The target was a DUF2492 family protein from an unclassified Vibrio, possibly a single domain of it.

Target sequence: MAQQIHGHTVLDILSENSLTREELKSYLTEKYGKDVLFHTCQSEGLDFDTLFDFFISKQKVSCVAGKFSSCAANKCAH

Starting nanobody, numbered sequentially along the chain: QVQLVESGGGLVQPGRSLRLSCAASGYQVDSLKMAWYRQAPGKQRELVASISNRGRTNYADSVKGRFTISRDNGKNTVYLQMNSLKPEDTAVYYCNVVFLDYWGQGTQVTVSS

Computed backbone of the complex, before any changes:
């Protein structure tokens, strides 16, 4: 069964660690399985690349020298 | 494949200072959250200090004002400066890559008169 992980977990990792997209994807794949899916307050069933493209488009992450990081993320609200 | 080697421990009198080093190899840790923990015999391992990717530091209340965590980005190394040492600081000190949950072998610090 594919696991579904809140996108906030990814932002928490990046709030204290600067990682390449590939390093982050590999870590999440190893920890949760290659079929892991993510959810946000507004979307469910996202694969990593869709989730991460969403974070980039909403400026939830920033990139310096190929390493991504974030500020502390707040939980989503309805 | 990540290897962490702690050094700088030893036997010192109360009130003296020690500087611990944690050299990482097999992985670049300069952009990762790093921490120092300690464990005295018969006690649980406790957080001493941490430093984030952006350099934000946190300290246990028992060491605030006496210990300083820092890193040298060019040497892939994290430090713990320990001033005004007390017998209660006696423990094995461990370096930790928090994100990967990888630990060094530890270095003994003994503070005794």
């Amino acid at each position: 069964m594919a696991q579904q992980i809140h996108g906030h977990t990814v932002l928490d990792i990046l709030s204290e660690n600067s990682l390449t997209r590939e390093e982050l994807k590999s870590y999440l794949t190893e920890k949760y399985g290659k079929d892991v899916l993510f959810h946000t307050c507004q979307s469910e069933g996202l694969d990593f690349d869709t989730l991460f493209d969403f974070f980039i488009s909403k400026q939830k992450v920033s990139c310096v020298a190929g390493k991504f990081s974030s500020c502390a993320a707040n939980k989503c609200a309805h | 494949q990540v290897q962490l080697v702690e050094s700088g421990g030893g036997l010192v009198q109360p009130g003296r200072s020690l500087r611990l080093s944690c050299a990482a190899s097999g992985y670049q840790v300069d952009s990762l959250k790093m921490a120092w923990y300690r464990q005295a015999p018969g006690k649980q391992r406790e957080l001493v200090a941490s430093i984030s990717n952006r350099g934000r530091t946190n300290y246990a209340d028992s060491v605030k004002g006496r210990f300083t965590i820092s890193r040298d980005n060019g040497k892939n190394t994290v430090y713990l400066q320990m001033n005004s040492l007390k017998p209660e600081d006696t423990a094995v000190y461990y370096c930790n890559v928090v994100f990967l949950d990888y630990w060094g072998q530890g270095t003994q610090v003994t503070v005794s008169s």

All structures and binding effects described here were computed, and none was measured.

The first variant combined Y27M, L32M and K33N in CDR1. Binder Y27 had only grazed target E23, L32 lay against target N17, and K33 made a salt bridge to target E16 and backbone hydrogen bonds to E16 and N17. The variant was predicted to bind far worse. No reliable pose emerged, and although losing the salt bridge may have contributed, the three effects could not be separated.

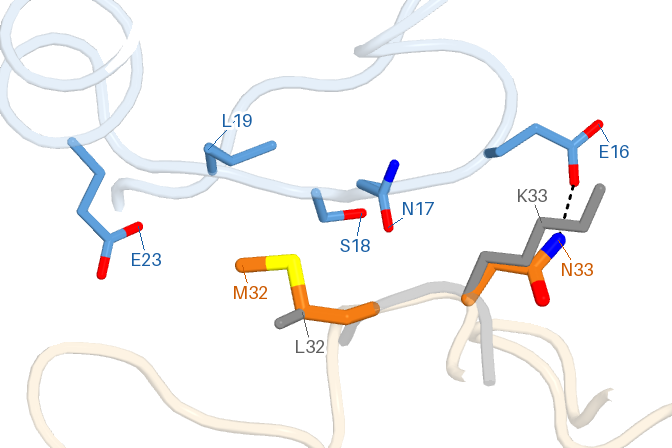
K33N and L32M near target E16, N17 and L19, with old side chains gray, new ones orange and target residues blue. The close-ups each come from a single predicted structure, whose polar contacts are dashed; the discussion ignores those that don't recur across predictions.

R54K changed a CDR2 arginine that hydrogen-bonded to target S69 and the backbone of S70. It was predicted to be harmless but no improvement, and was not kept. Lysine retained only the S69 bond, suggesting that the other contributed little.

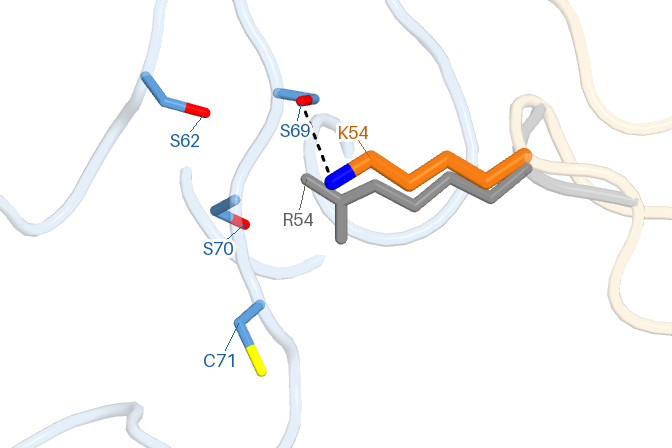
R54K beside target S69, S70 and C71.

Y27S, L32Q and R54L together altered the binder's faint contact with target E23, its packing on N17 and its bonds to S69 and S70. This combination was computed to be strongly unfavorable, with no dependable pose. Making position 32 polar and stripping the hydrogen-bond donors from position 54 were both possible causes.

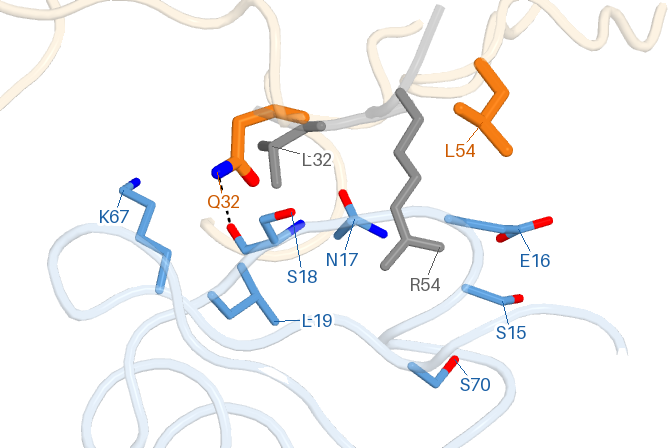
L32Q and R54L near target N17, L19 and S70.

K33N and R54F, at the residues bonded to target E16 and S69, were combined with F99W in CDR3. Binder F99 had rested against target I13, N17, L19 and Y27. Predicted binding was much worse, and the nanobody could not be placed with confidence. Two positive charges had gone and tryptophan might have crowded the patch, but no replacement could be singled out.

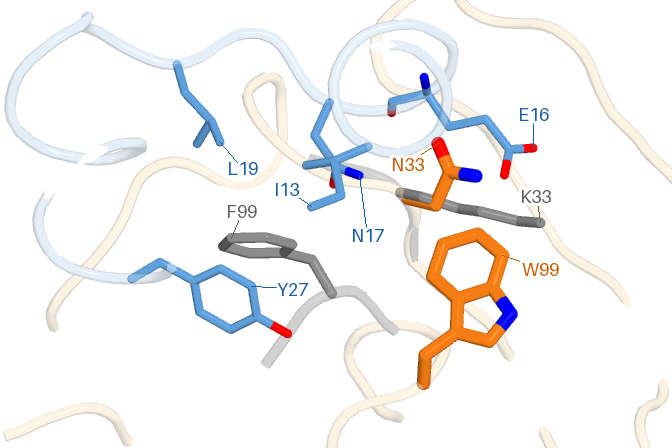
F99W and K33N, laid onto the parent's pose, near target I13, E16, L19 and Y27.

D101N removed a charge from a CDR3 residue with no stable target contact. Predicted binding was essentially unchanged, and the aspartate stayed. Asparagine made no lasting contact either, so this charge probably mattered little.

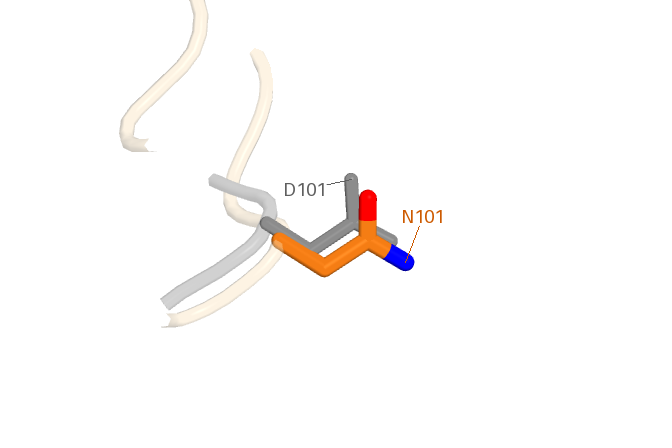
D101N, with no target residue close enough to draw.

T57L replaced a CDR2 threonine that also had no persistent contact with the target. The variant was inferior by the score. Leucine stayed clear of the target too, but binder S31 lost its packing and a hydrogen bond with target S18, while binder N53 gained a bond to the N17 backbone. Any effect was presumably indirect, through the arrangement of the loops.

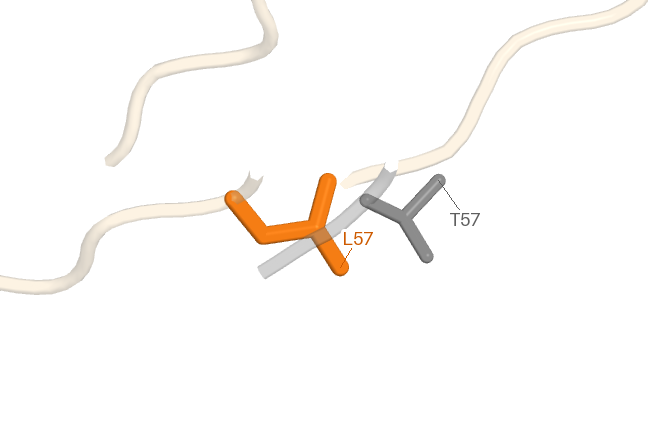
T57L, with no target residue within drawing range.

T57L was then combined with S52N and F99L. Binder S52 had packed against target E16, and F99 against I13, N17, L19 and Y27. This variant was predicted to bind better and became the parent sequence, carrying all three replacements forward. N52 still lay against E16, and L99 kept the phenylalanine's partners except L19, which binder L32 now reached. Binder S31 picked up target K67 and N53 bonded to the N17 backbone, while hydrogen bonds from S31 to S18, K33 to E16 and R54 to S69 were lost. Since T57L alone had been unfavorable, the gain probably involved S52N, F99L or both.

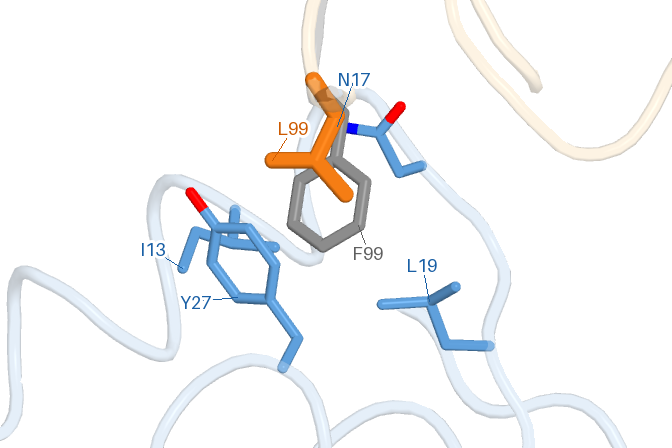
F99L among target I13, N17, L19 and Y27.

R54K was tried in this new background, where the arginine bonded only to the target's S70 backbone. Again the prediction hardly moved, and arginine was retained. Lysine reached the backbones of both S15 and S70, so either long, positively charged donor seemed adequate here.

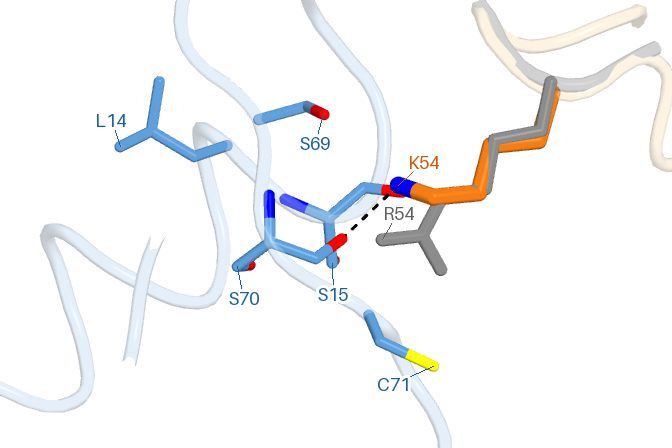
R54K near target S15, S69 and S70.

L32T put a small, polar, branched residue in place of the leucine lying on target N17 and L19. It was predicted to be very harmful. Threonine touched N17 but not L19, although binder L99 regained L19 and new hydrogen bonds appeared elsewhere. These contacts did not explain so large a drop; perhaps leucine also supported the shape of CDR1.

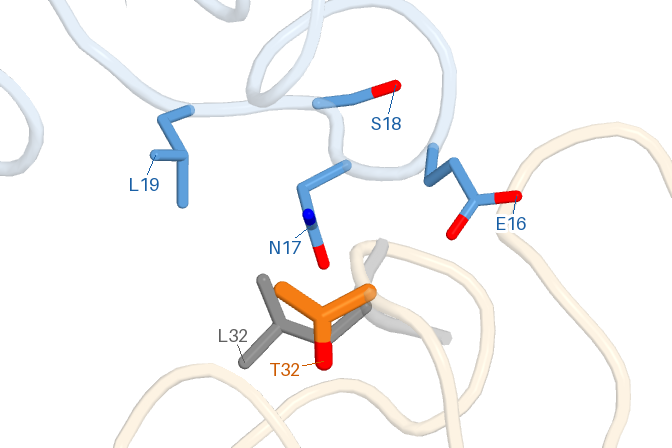
L32T beside target N17 and L19.

S31Q, K33R and N53H all changed residues along the target's E16–S18 stretch. Binder S31 paired backbones with S18 and touched K67, K33 held the E16 salt bridge, and N53 hydrogen-bonded to E16, N17 and S18. The set was computed to be unfavorable. Q31 reached target E23 and H53 spread to S15 and S69, but R33 formed no salt bridge and H53 lost the S18 bond. The larger side chains may have fitted less well despite their wider reach.

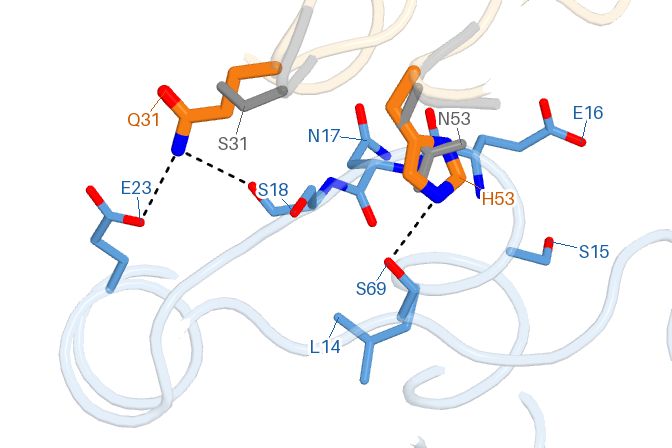
N53H and S31Q near target E16, N17, S18 and E23.

S31R changed only the serine that met target S18 and K67. This variant was predicted to bind worse than the parent sequence. Arginine kept the backbone pairing and added a salt bridge to target E23, but also brought its positive charge close to K67. That repulsion, or the cost of ordering a long side chain, may have outweighed the new bridge.

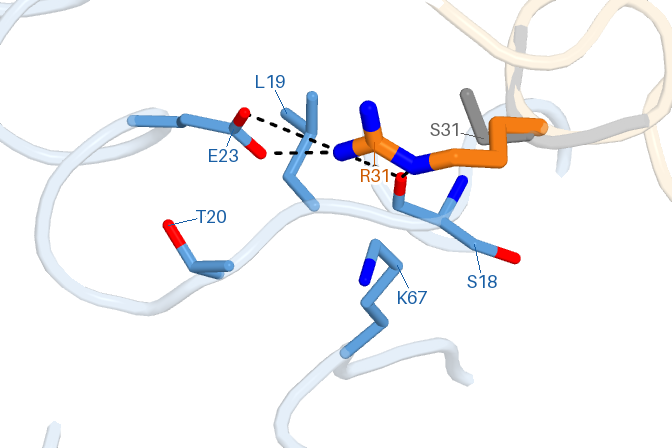
S31R near target S18, E23 and K67.

L99K introduced a charge where the binder's leucine sat against target I13, N17 and Y27. It was far inferior by the score, and no credible pose remained. This largely nonpolar patch probably could not compensate lysine for the water it would have to shed.

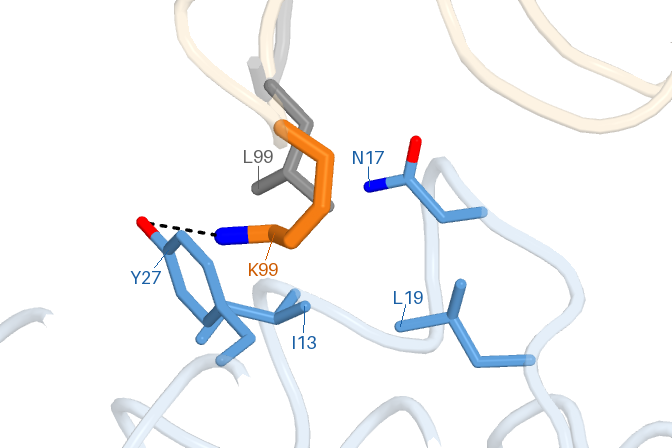
L99K facing target I13, N17, L19 and Y27.

L32I, K33P and N53V changed the binder residues that packed on target N17 and L19, bridged to E16, and hydrogen-bonded along E16–S18, respectively. The computed effect was severely unfavorable, leaving the binding mode uncertain. Proline has no backbone NH to donate and valine has no polar side chain, so the hydrogen-bond network plausibly suffered, although none of the three was tested alone.

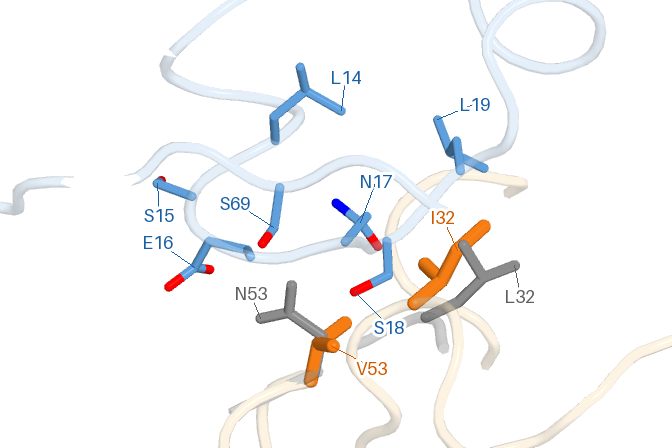
N53V and L32I, laid onto the parent's pose, near target E16, N17, S18 and L19.

L100Y enlarged a CDR3 leucine that only brushed target Y27. The replacement was predicted to be helpful, and the variant became the parent sequence. The new tyrosine packed against target Y27 and binder L99 regained L19, probably extending the nonpolar contact. The gain came even though binder L32 lost L19 and K33 lost its E16 salt bridge, so neither contact appeared essential.

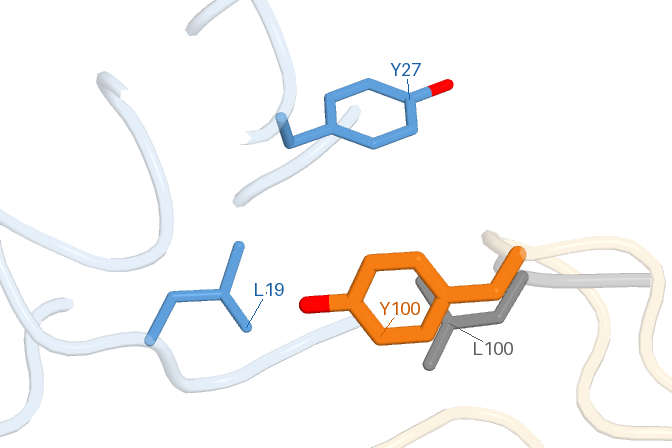
L100Y near target L19 and Y27.

S31A, L32F and Y100F changed the binder residues resting on target S18, N17 and Y27, respectively. Together they were predicted to bind worse. A31 kept its backbone bond but no longer packed on S18, F32 touched both N17 and L19, F100 stayed against Y27, and the K33 salt bridge returned. The lost S18 packing or the bulk at position 32 might have been responsible, but the contacts offered no clear explanation.

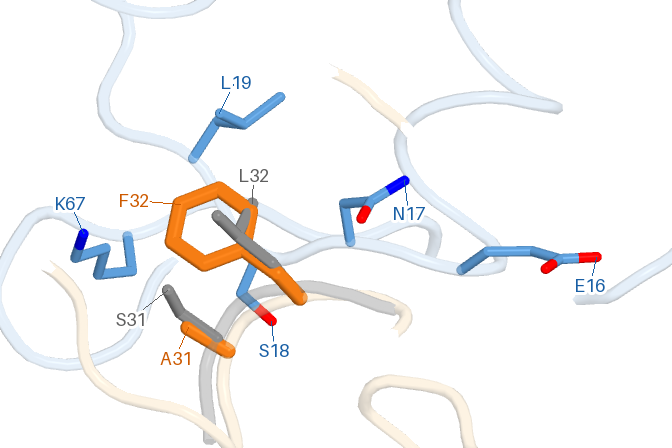
L32F and S31A near target N17, S18 and L19.

L99G removed the side chain that packed on target I13, N17, L19 and Y27. This was computed to be highly unfavorable, and no convincing pose was found. Glycine would leave the patch uncovered and loosen CDR3, which, together with the lysine result, pointed to a need for nonpolar bulk here.

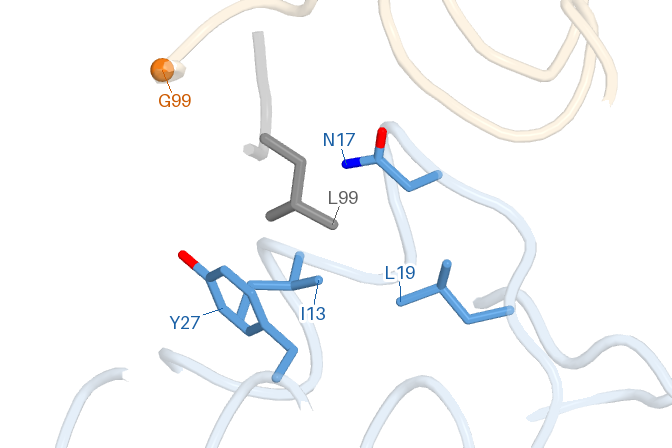
L99G, laid onto the parent's pose, near target I13, N17, L19 and Y27.

The best design overall carried S52N, T57L, F99L and L100Y. It was predicted to bind far better than the starting nanobody, with a confidently modelled interface in which binder N52 also hydrogen-bonded to target E16.

Final sequence: QVQLVESGGGLVQPGRSLRLSCAASGYQVDSLKMAWYRQAPGKQRELVASINNRGRLNYADSVKGRFTISRDNGKNTVYLQMNSLKPEDTAVYYCNVVLYDYWGQGTQVTVSS

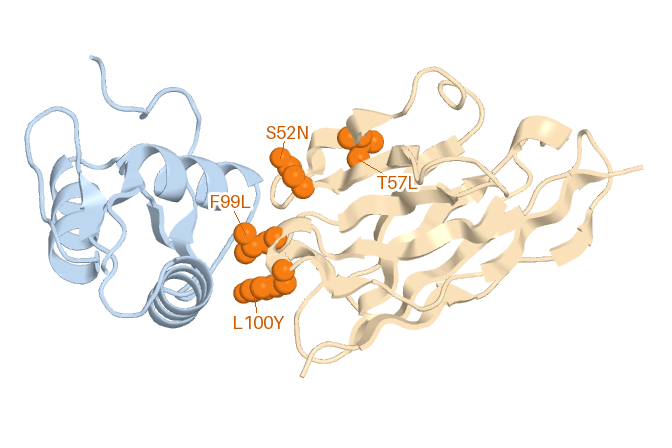
The whole final complex, with the target pale blue, the binder pale orange and side chains differing from the start as orange spheres.

For this target, the predictions favored a binder that hydrogen-bonded along E16–S18 and covered the neighboring patch of I13, L19 and Y27. Binder S31, K33, N52 and N53 served the polar stretch, largely through backbone bonds. Compact polar side chains suited positions 31, 52 and 53, and no variant replacing K33 did well, although it was never changed alone and its salt bridge seemed dispensable. Leucine was the preferred residue at 32, against target N17. The patch called for a nonpolar side chain at binder position 99, leucine in the best design, and for tyrosine at 100 against target Y27. Position 54 accepted arginine or lysine, and 101 aspartate or asparagine.

The predictions argued against lysine or glycine at binder position 99, threonine at 32, and arginine at 31 beside target K67. Extra salt bridges or hydrogen bonds did not by themselves improve predicted binding.